Biochemist: The target is the PUM-HD domain-containing protein from Tylenchina, and the binder is a 75-residue minibinder.
Target sequence: NYVIQHVIEYGAPEDRDRIVNEIRGDVLKFAQHKFASNVIEKCLTCGASHHKNMLITEVCGNPNDGTPTPLLDMMRDPYANYVVQKMLDVADSPHRKKMMLAIKPHIPSLRKFNYGK
Starting binder sequence: SSDEEEREDEKIKEIRKRVAEELRKYEEGGEEKDEVLKKLRELYDELVEKFPGDENIDVFILLIEIKVYILELEE

The predicted pose of the binder on its target:
């Protein structure tokens, strides 16, 4: 914890790339955490394209077969929703379209008011 | 409290209604793409301003919804 805070505040770029590799496979879990979400956002802003694409692909899952994706949980979270927005901002066209395909069908079910039409 | 949630819900509903109206104007050909984009960006900014640091899930969903629509229109 202390080491992670210190790296977020003072760490070198290669240490951040190393942290991205530790986050891979668990992006949803870390996106819901105050510090780790900030690290993810910095990786999205400053990171290599292949790291950005890998993280985006992980959260999109497989939207075409109706399988729940990590994006749905992220959109409802106080920290992870900003990670989703950052991903949309930095994604290239194919990855952005993949994200929108995963998000749009579920927006009506995520709204509080679907309950009380 | 419960009263504050009801007031926030009403404000969120109003902004959502305005987003839907702007999208309808574009889909029906009543307003140009650049005008709709400008108004959607204004609505996004209004939501951020009225709910800074909010933990209301409906705010998060609406912010993402507006951003998705903006990105679709920019394509």
């Amino acid at each position: 914890n202390y080491v992670i805070q210190h790296v977020i505040e003072y760490g070198a770029p290669e240490d951040r790339d190393r942290i991205v590799n530790e986050i891979r496979g668990d992006v949803l879990k870390f996106a819901q955490h105050k510090f780790a979400s900030n690290v993810i956002e910095k990786c999205l802003t400053c990171g290599a394209s292949h790291h950005k694409n890998m993280l985006i692909t992980e959260v999109c899952g497989n939207p075409n077969d109706g399988t729940p994706t990590p994006l749905l949980d992220m959109m409802r979270d106080p920290y992870a929703n900003y990670v989703v927005q950052k991903m949309l901002d930095v994604a290239d066209s194919p990855h952005r379209k993949k994200m929108m395909l995963a998000i749009k069908p579920h927006i009506p079910s995520l709204r509080k008011f679907n309950y009380g039409k | 409290s419960s009263d504050e949630e009801e007031r926030e819900d009403e404000k969120i509903k109003e902004i959502r209604k305005r987003v839907a109206e702007e999208l309808r104007k574009y889909e029906e050909g009543g307003e140009e793409k650049d005008e709709v984009l400008k108004k959607l960006r204004e609505l996004y900014d209004e939501l951020v301003e009225k709910f800074p640091g909010d933990e209301n899930i409906d705010v998060f969903i609406l912010l993402i919804e507006i951003k998705v629509y903006i990105l679709e229109l920019e394509e």
Structures and binding outcomes alike are computed here, and only experiments could confirm them. The first design combines I12F, R16E and I64L. What do the old residues touch?

Structural biologist: I12, on the binder's helix 1, has no steady target contact. R16, also on helix 1, lies against the target's R111, a like charge. I64, on helix 3, packs against the target's M75, V84 and Q85. The design ranks far lower than the start, and the model finds no dependable placement for it, so there are no new contacts to read. Charge doesn't explain the result, since R16E should suit R111. Leucine's different branching may fit less well at 64, but that is only a guess.

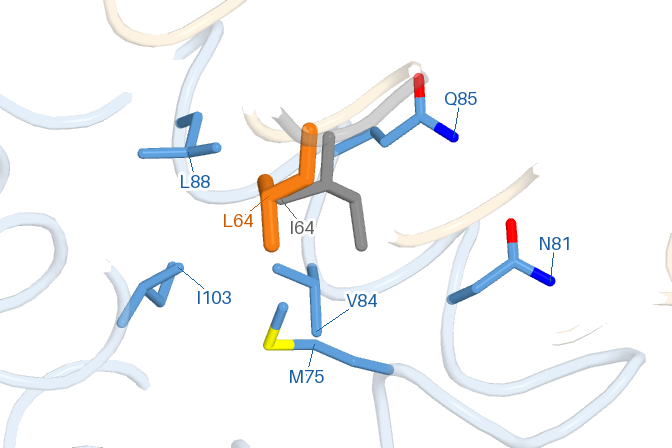
I64L, with the variant laid onto the earlier design's pose: old side chain gray, new one orange, and the target's M75, V84, Q85 and L88 blue. The close-ups each come from a single predicted structure, whose polar contacts are dashed; a bond that most other predictions lack is treated as absent in the text.

Biochemist: The start is still the running best. The next design carries I12Q, E65D, K67R and L71I. The last three sit on helix 3: E65 forms a salt bridge with the target's R111 and packs on I107, K67 pairs with D89 and lies on Q85 and L88, and L71 covers L88, R96 and M100.

Structural biologist: It is much less likely to bind, by the model, and again no trustworthy pose emerges. One possible reason is that aspartate, a shorter acid than glutamate, reaches R111 less well. The four mutations came together, so none can be singled out.

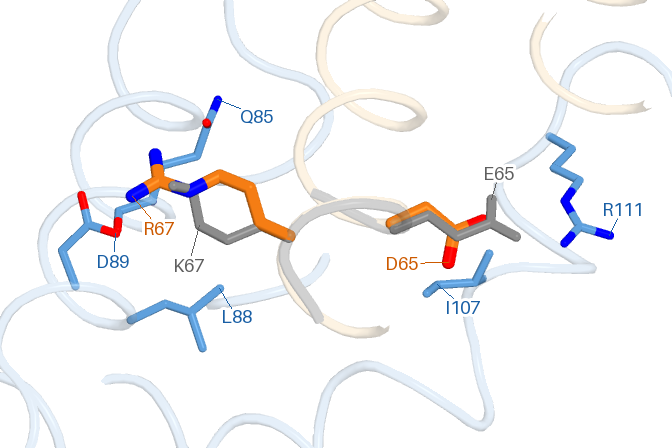
K67R and E65D, with the variant laid onto the earlier design's pose, near the target's Q85, D89, I107 and R111.

Biochemist: Still from the start, take R16K, K67R and E72R. E72 is on helix 3, where it packs on the target's M100 and K104 and forms a salt bridge with K104.

Structural biologist: This design falls far below the running best, without a reliable pose. R16K and K67R both keep their positive charge. E72R reverses one, probably setting arginine against K104 where an attraction had been, though the design doesn't test that mutation alone.

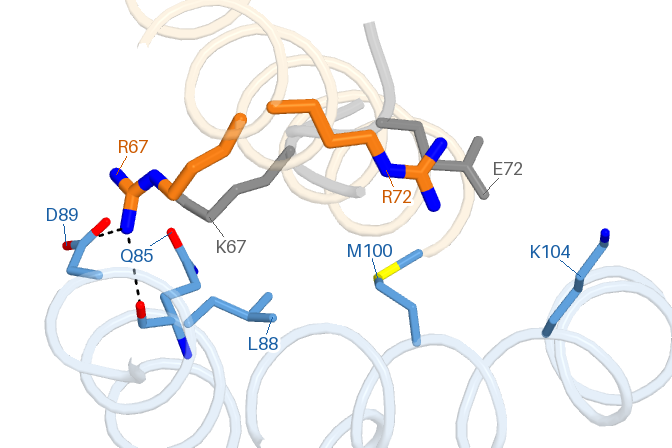
K67R and E72R, with the target's Q85, D89, M100 and K104.

Biochemist: Now three helix 3 mutations: F60Q, I61N and L71T. F60 packs on the target's R76, D77, P78 and N81, I61 on M75 and L110, and L71 on L88, R96 and M100.

Structural biologist: The design ranks higher and becomes the running best, so Q60, N61 and T71 are carried forward. Q60 now packs on N81 and Y82 and hydrogen-bonds to Q85, while Y44 gives up its own hydrogen bond to Q85. N61 only grazes M75 and L110, and T71 keeps R96 and M100. Glutamine's polarity plausibly suits the polar groups near position 60, but the gain belongs to the trio.

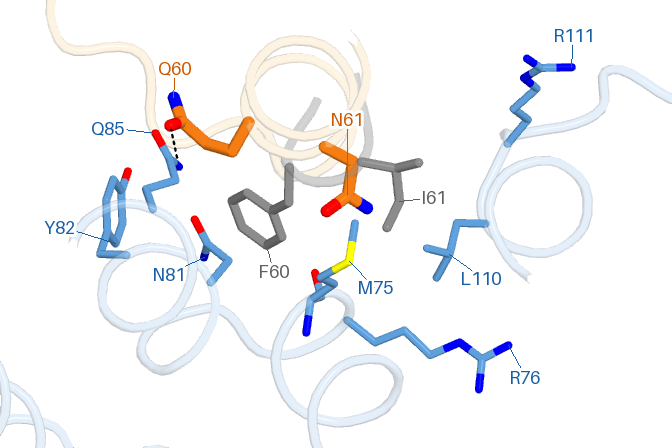
F60Q and I61N, with the target's M75, N81, Y82, Q85 and L110.

Biochemist: On that new running best, helix 1 gets D3E, D9L and K13M. D9 packs on the target's K112 and forms a salt bridge with it. D3 and K13 have no steady contact.

Structural biologist: It ranks lower. L9 and M13 both pack on the target's Y115, and E3 still touches nothing steadily. The salt bridge to K112 is gone, and D58 loses its packing there too. The likely cost is swapping a charge that matches K112 for a greasy side chain.

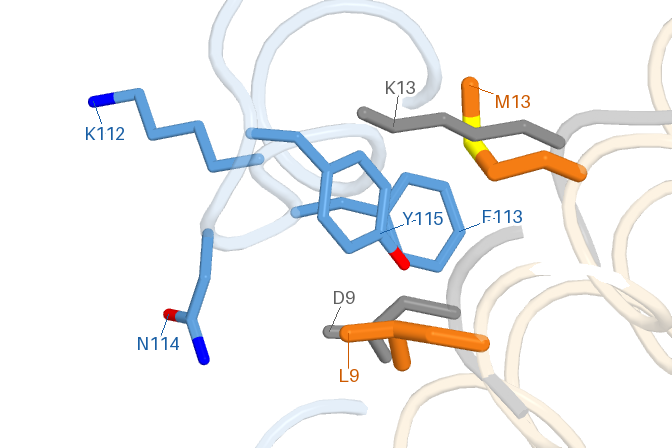
D9L and K13M, with the target's K112, F113 and Y115.

Biochemist: Next come K13H, D54I and I57Q. K13 has no steady contact, D54, in a loop, only brushes the target's Y82, and I57, on helix 3, packs on R76 and N81.

Structural biologist: The model makes this design less likely to bind than the running best. H13 finds no contact and I54 does no more than D54 did. Q57 has only light contact with M75 and R76, while N61 gains a hydrogen bond to the backbone of L110. The weaker packing at 57 is the likeliest cause, as glutamine is more polar than isoleucine.

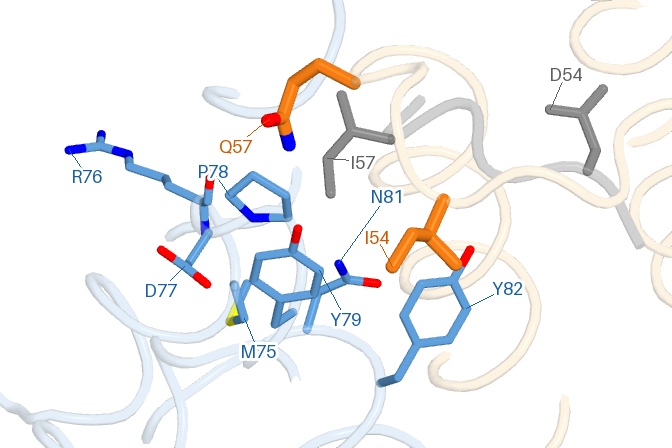
I57Q and D54I, with the target's M75, R76, N81 and Y82.

Biochemist: What about E6V, R16L and V68N? E6 has no steady contact, R16 still lies against the target's R111, and V68, on helix 3, packs on M100, I103, K104 and I107.

Structural biologist: The drop is large, and the model offers no pose to rely on. Asparagine is polar, so it probably sits poorly beside greasy residues such as M100 and I103. R16L and E6V may contribute as well.

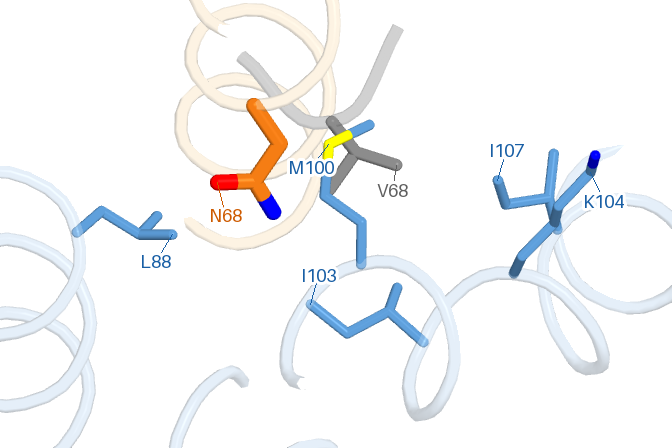
V68N, with the target's M100, I103, K104 and I107.

Biochemist: Now R16A, A20D, E21D and E75Q. R16 is close to the like-charged R111 of the target. A20 and E21, also on helix 1, make no steady contact. E75, in the loop at the binder's end, hydrogen-bonds to S93 and packs on K97.

Structural biologist: This one ranks higher and is the new running best, so all four mutations stay. A16 packs on Y115, D20 forms a salt bridge with R111, D21 still touches nothing steadily, and Q75 keeps K97 but not S93. A sensible reading is that R111 trades a like charge for an opposite one, though the four were never separated.

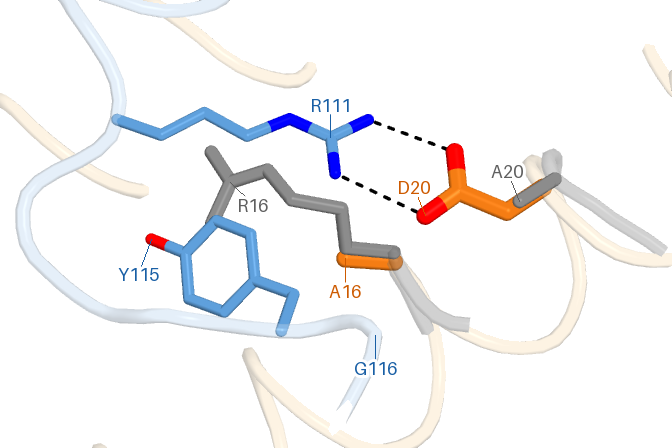
R16A and A20D, with the target's R111, Y115 and G116.

Biochemist: From there, E5K, I12V, A16S and E72R. E5, on helix 1, now forms a salt bridge with the target's K112, I12 is without contact, A16 packs on Y115, and E72 pairs with K104.

Structural biologist: It ranks far lower. K5 and R72 each face a like charge, K112 and K104 respectively. S16 loses Y115, and V12 touches nothing steadily. Repulsion at the two reversed charges is the natural suspect.

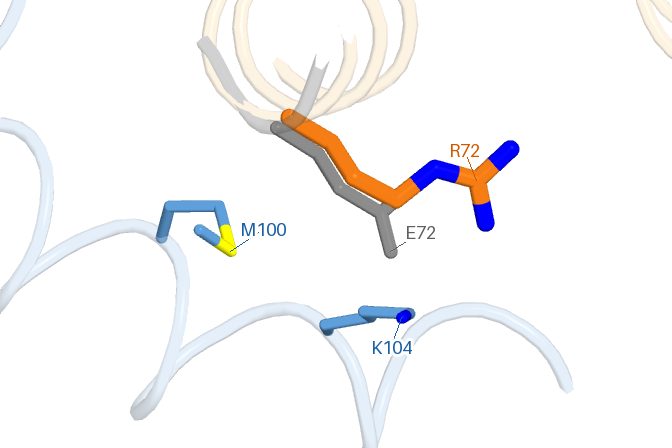
E72R, with the target's M100 and K104.

Biochemist: The running best is unchanged, then. Try E5I, K17Q, D20E and Q60N. E5 pairs with the target's K112, K17 only brushes Y115, D20 pairs with R111, and Q60 packs on Y82 and hydrogen-bonds to Q85.

Structural biologist: The ranking hardly moves, so nothing is carried forward. I5 and Q17 have no steady contact. E20 keeps the salt bridge with R111, and N60 hydrogen-bonds to N81 and Y82 instead of Q85. Positions 20 and 60 keep their chemical character, which may be why the loss at E5 costs so little.

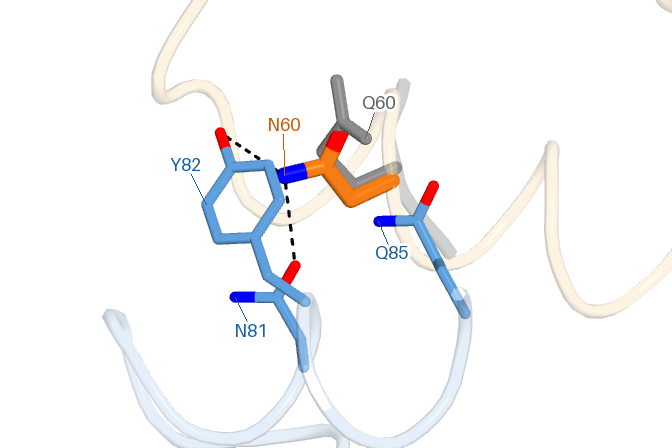
Q60N, with the target's N81, Y82 and Q85.

Biochemist: K17Q again, now with T71V and E72Q. T71 packs on the target's R96 and M100, and E72 has its salt bridge with K104.

Structural biologist: Again the prediction is level with the running best, which stays. Q17 grazes Y115 and G116, V71 holds the same two residues as T71, and Q72 swaps the salt bridge for a hydrogen bond to K104. Similar size at 71 and a polar partner for K104 probably preserve most of what was there.

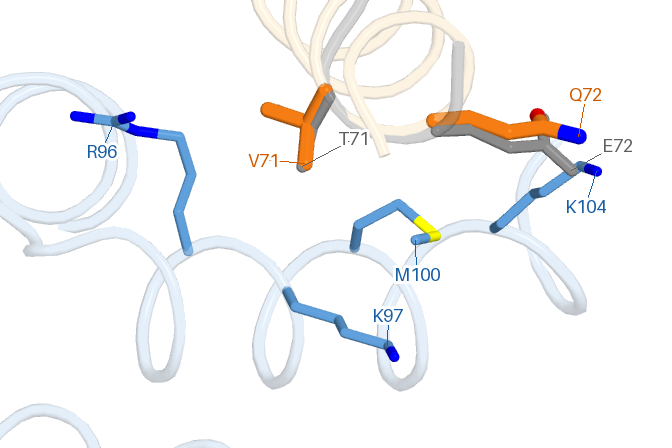
T71V and E72Q, with the target's R96, M100 and K104.

Biochemist: Then E5L, N61S, L63Y and E65L. E5 pairs with the target's K112, N61 packs on M75, L63 only skims Q85, and E65 packs on I107 and pairs with R111.

Structural biologist: The design ranks lower, and the binder shifts in its pose. L5 touches nothing steadily, S61 packs on L110, and Y63 has slight contact with N81, Y82 and Q85. L65 packs on L110, R111 and F113, while the binder's E27 picks up a salt bridge with R111. Leucine can't offer R111 a charge, a likely part of the loss, but the shift blurs any single cause.

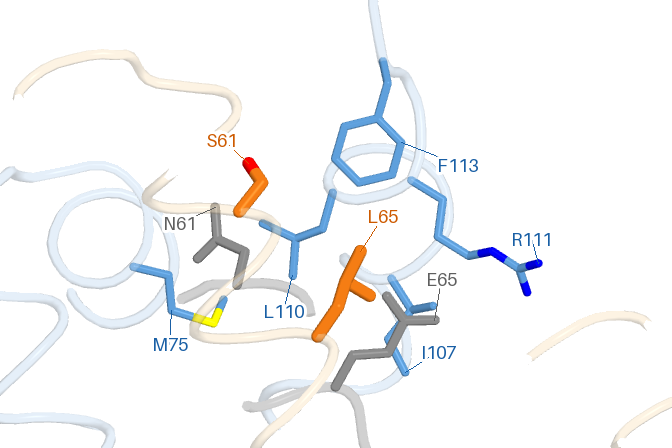
E65L and N61S, with the target's M75, I107, L110 and R111.

Biochemist: Larger side chains next: K17F, E65F and V68W, along with I64Q. K17 only brushes the target's Y115, I64 packs on M75, V84 and Q85, E65 pairs with R111, and V68 packs on M100, I103 and K104.

Structural biologist: It is far less likely to bind, by the model, with no pose worth reading. Tryptophan is much bigger than valine and may not fit at 68. I64Q and E65F also change the chemistry, so the blame is shared.

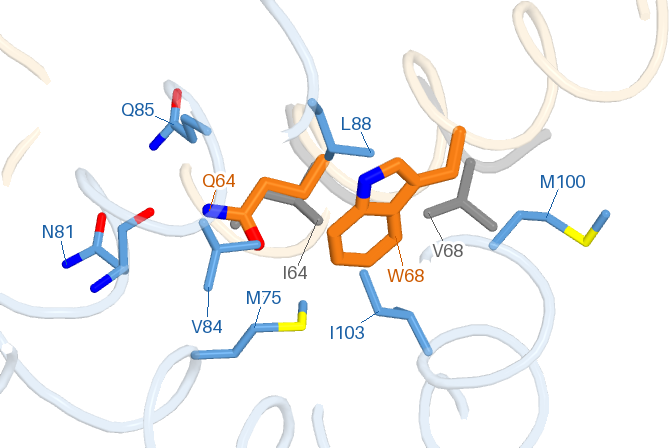
V68W and I64Q, with the variant laid onto the earlier design's pose, near the target's M75, V84, Q85, M100 and I103.

Biochemist: Now K17E, D20S and E72S. K17 has its faint touch on the target's Y115, D20 pairs with R111, and E72 pairs with K104.

Structural biologist: No real change in rank, so the running best stands. E17 packs on Y115, S20 hydrogen-bonds to R111, and S72 hydrogen-bonds to K104 while still packing on M100. E5 loses its salt bridge with K112. Polar contacts to R111 and K104 survive, perhaps enough to offset the lost charge.

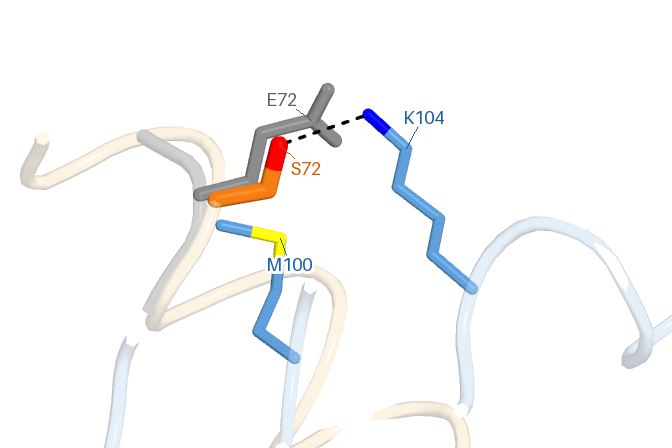
E72S, with the target's M100 and K104.

Biochemist: A16M, I57V and E72I. A16 packs on the target's Y115, I57 on R76 and N81, and E72 pairs with K104.

Structural biologist: The design ranks far lower, even though M16 reaches both F113 and Y115. V57 keeps R76 but loses N81. I72 still packs on M100 and K104 without the salt bridge. Lost charge pairing at 72 and a smaller side chain at 57 are plausible causes, not separated here.

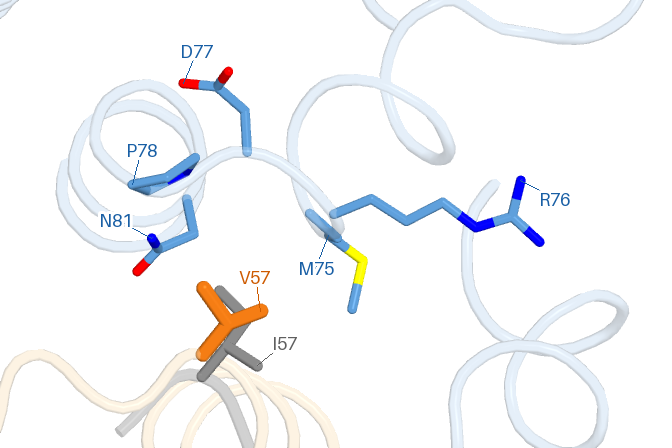
I57V, with the target's M75, R76 and N81.

Biochemist: E5R, Q60A, E65V and K67Q. On the target, E5 pairs with K112, Q60 hydrogen-bonds to Q85, E65 pairs with R111, and K67 pairs with D89.

Structural biologist: Another steep drop. R5 has no steady contact, A60 packs on N81 without a hydrogen bond, and V65 keeps I107 but not R111. Q67 hydrogen-bonds to D89 in place of the salt bridge. Three salt bridges go at once, which probably matters more than any one mutation.

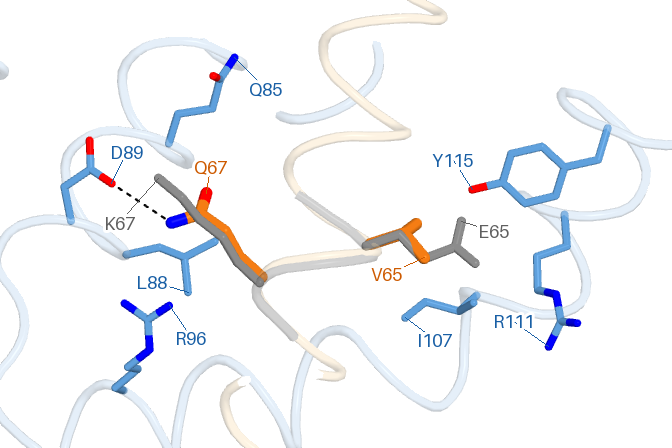
K67Q and E65V, with the target's L88, D89, I107 and R111.

Biochemist: D9E, K17R, I57V and E72Q. D9 and K17 now barely meet the target's K112 and Y115, I57 packs on R76 and N81, and E72 pairs with K104.

Structural biologist: It ranks lower than the running best. E9 and R17 make no steady contact, V57 again loses N81, and Q72 hydrogen-bonds to K104. The salt bridge from E5 to K112 also disappears. The smaller valine at 57 is a reasonable suspect, though not an isolated one.

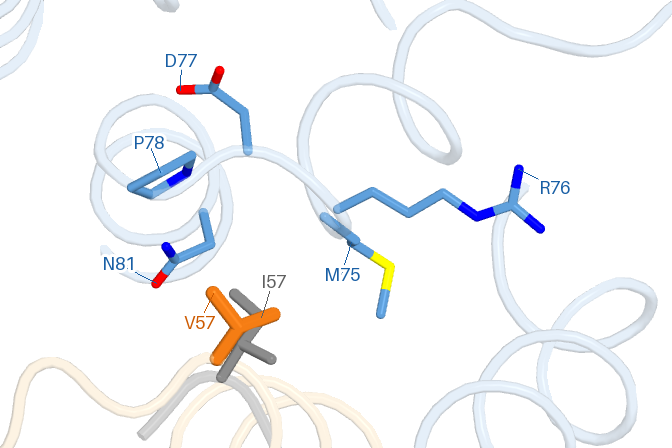
I57V, with the target's M75, R76 and N81.

Biochemist: And K13V, V68M and T71R? K13 now packs on the target's F113 and Y115, V68 on M100, I103 and K104, and T71 on R96 and M100.

Structural biologist: The model ranks it lower. V13 keeps only F113, and M68 holds the same residues as V68. R71 forms a salt bridge with D89 but loses M100, and A16 loses Y115. Arginine beside the like-charged R96 may offset what D89 offers.

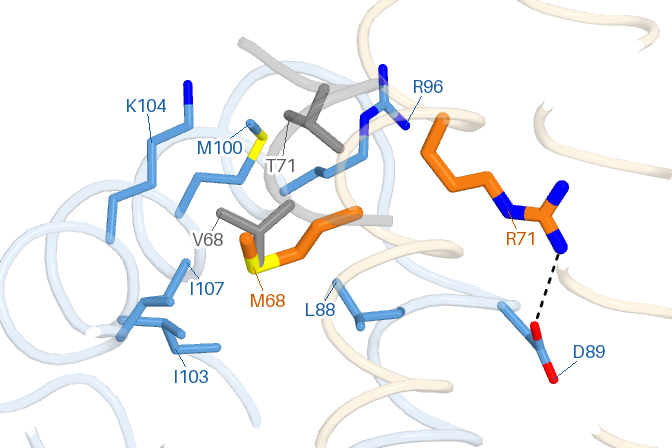
V68M and T71R, with the target's D89, R96, M100 and I103.

Biochemist: Which design is best overall?

Structural biologist: The one that added R16A, A20D, E21D and E75Q to F60Q, I61N and L71T. It ranks above the start, and its predicted interface is confident.
Final binder sequence: SSDEEEREDEKIKEIAKRVDDELRKYEEGGEEKDEVLKKLRELYDELVEKFPGDENIDVQNLLIEIKVYITELEQ

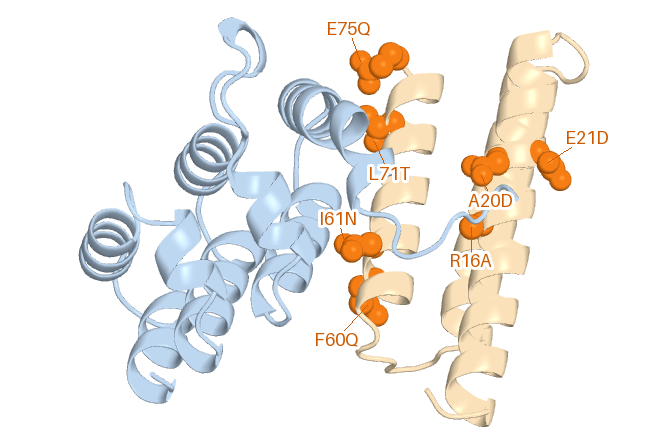
The whole final complex, target pale blue and binder pale orange, with the side chains that differ from the start as orange spheres.

Biochemist: So what does this target want from a binder?

Structural biologist: The predictions favor a helix 3 that mixes greasy packing with matched charges. I57, I64 and V68 supply the packing, against R76 and N81, against M75, V84 and Q85, and against M100, I103 and K104. Every design that changed one of them ranked lower, whether the new side chain was polar, larger or just slightly different, though always alongside other mutations.

The target's positive residues want acids or, at some positions, neutral polar groups. E65 faces R111, and each replacement came in a design that ranked lower. At 20, aspartate, glutamate and serine all appear in designs of similar rank. At 72, facing K104, glutamine and serine can hold level, while both designs with arginine there fell far. K67 faces the acidic D89, and neither arginine nor glutamine appears there in a design that held its rank.

Position 60 favors a polar side chain of the glutamine or asparagine kind. Position 71 accepts threonine or valine, and position 16, near R111 and Y115, looks best with small alanine. E5's salt bridge with K112 seems dispensable, since isoleucine there came in a design that held level.

What to avoid, then, is positive charge facing K104 or K112, loss of the acid facing R111, and polar or bulky replacements in the packing core. Since the mutations were tried in groups, these are leanings, not proof.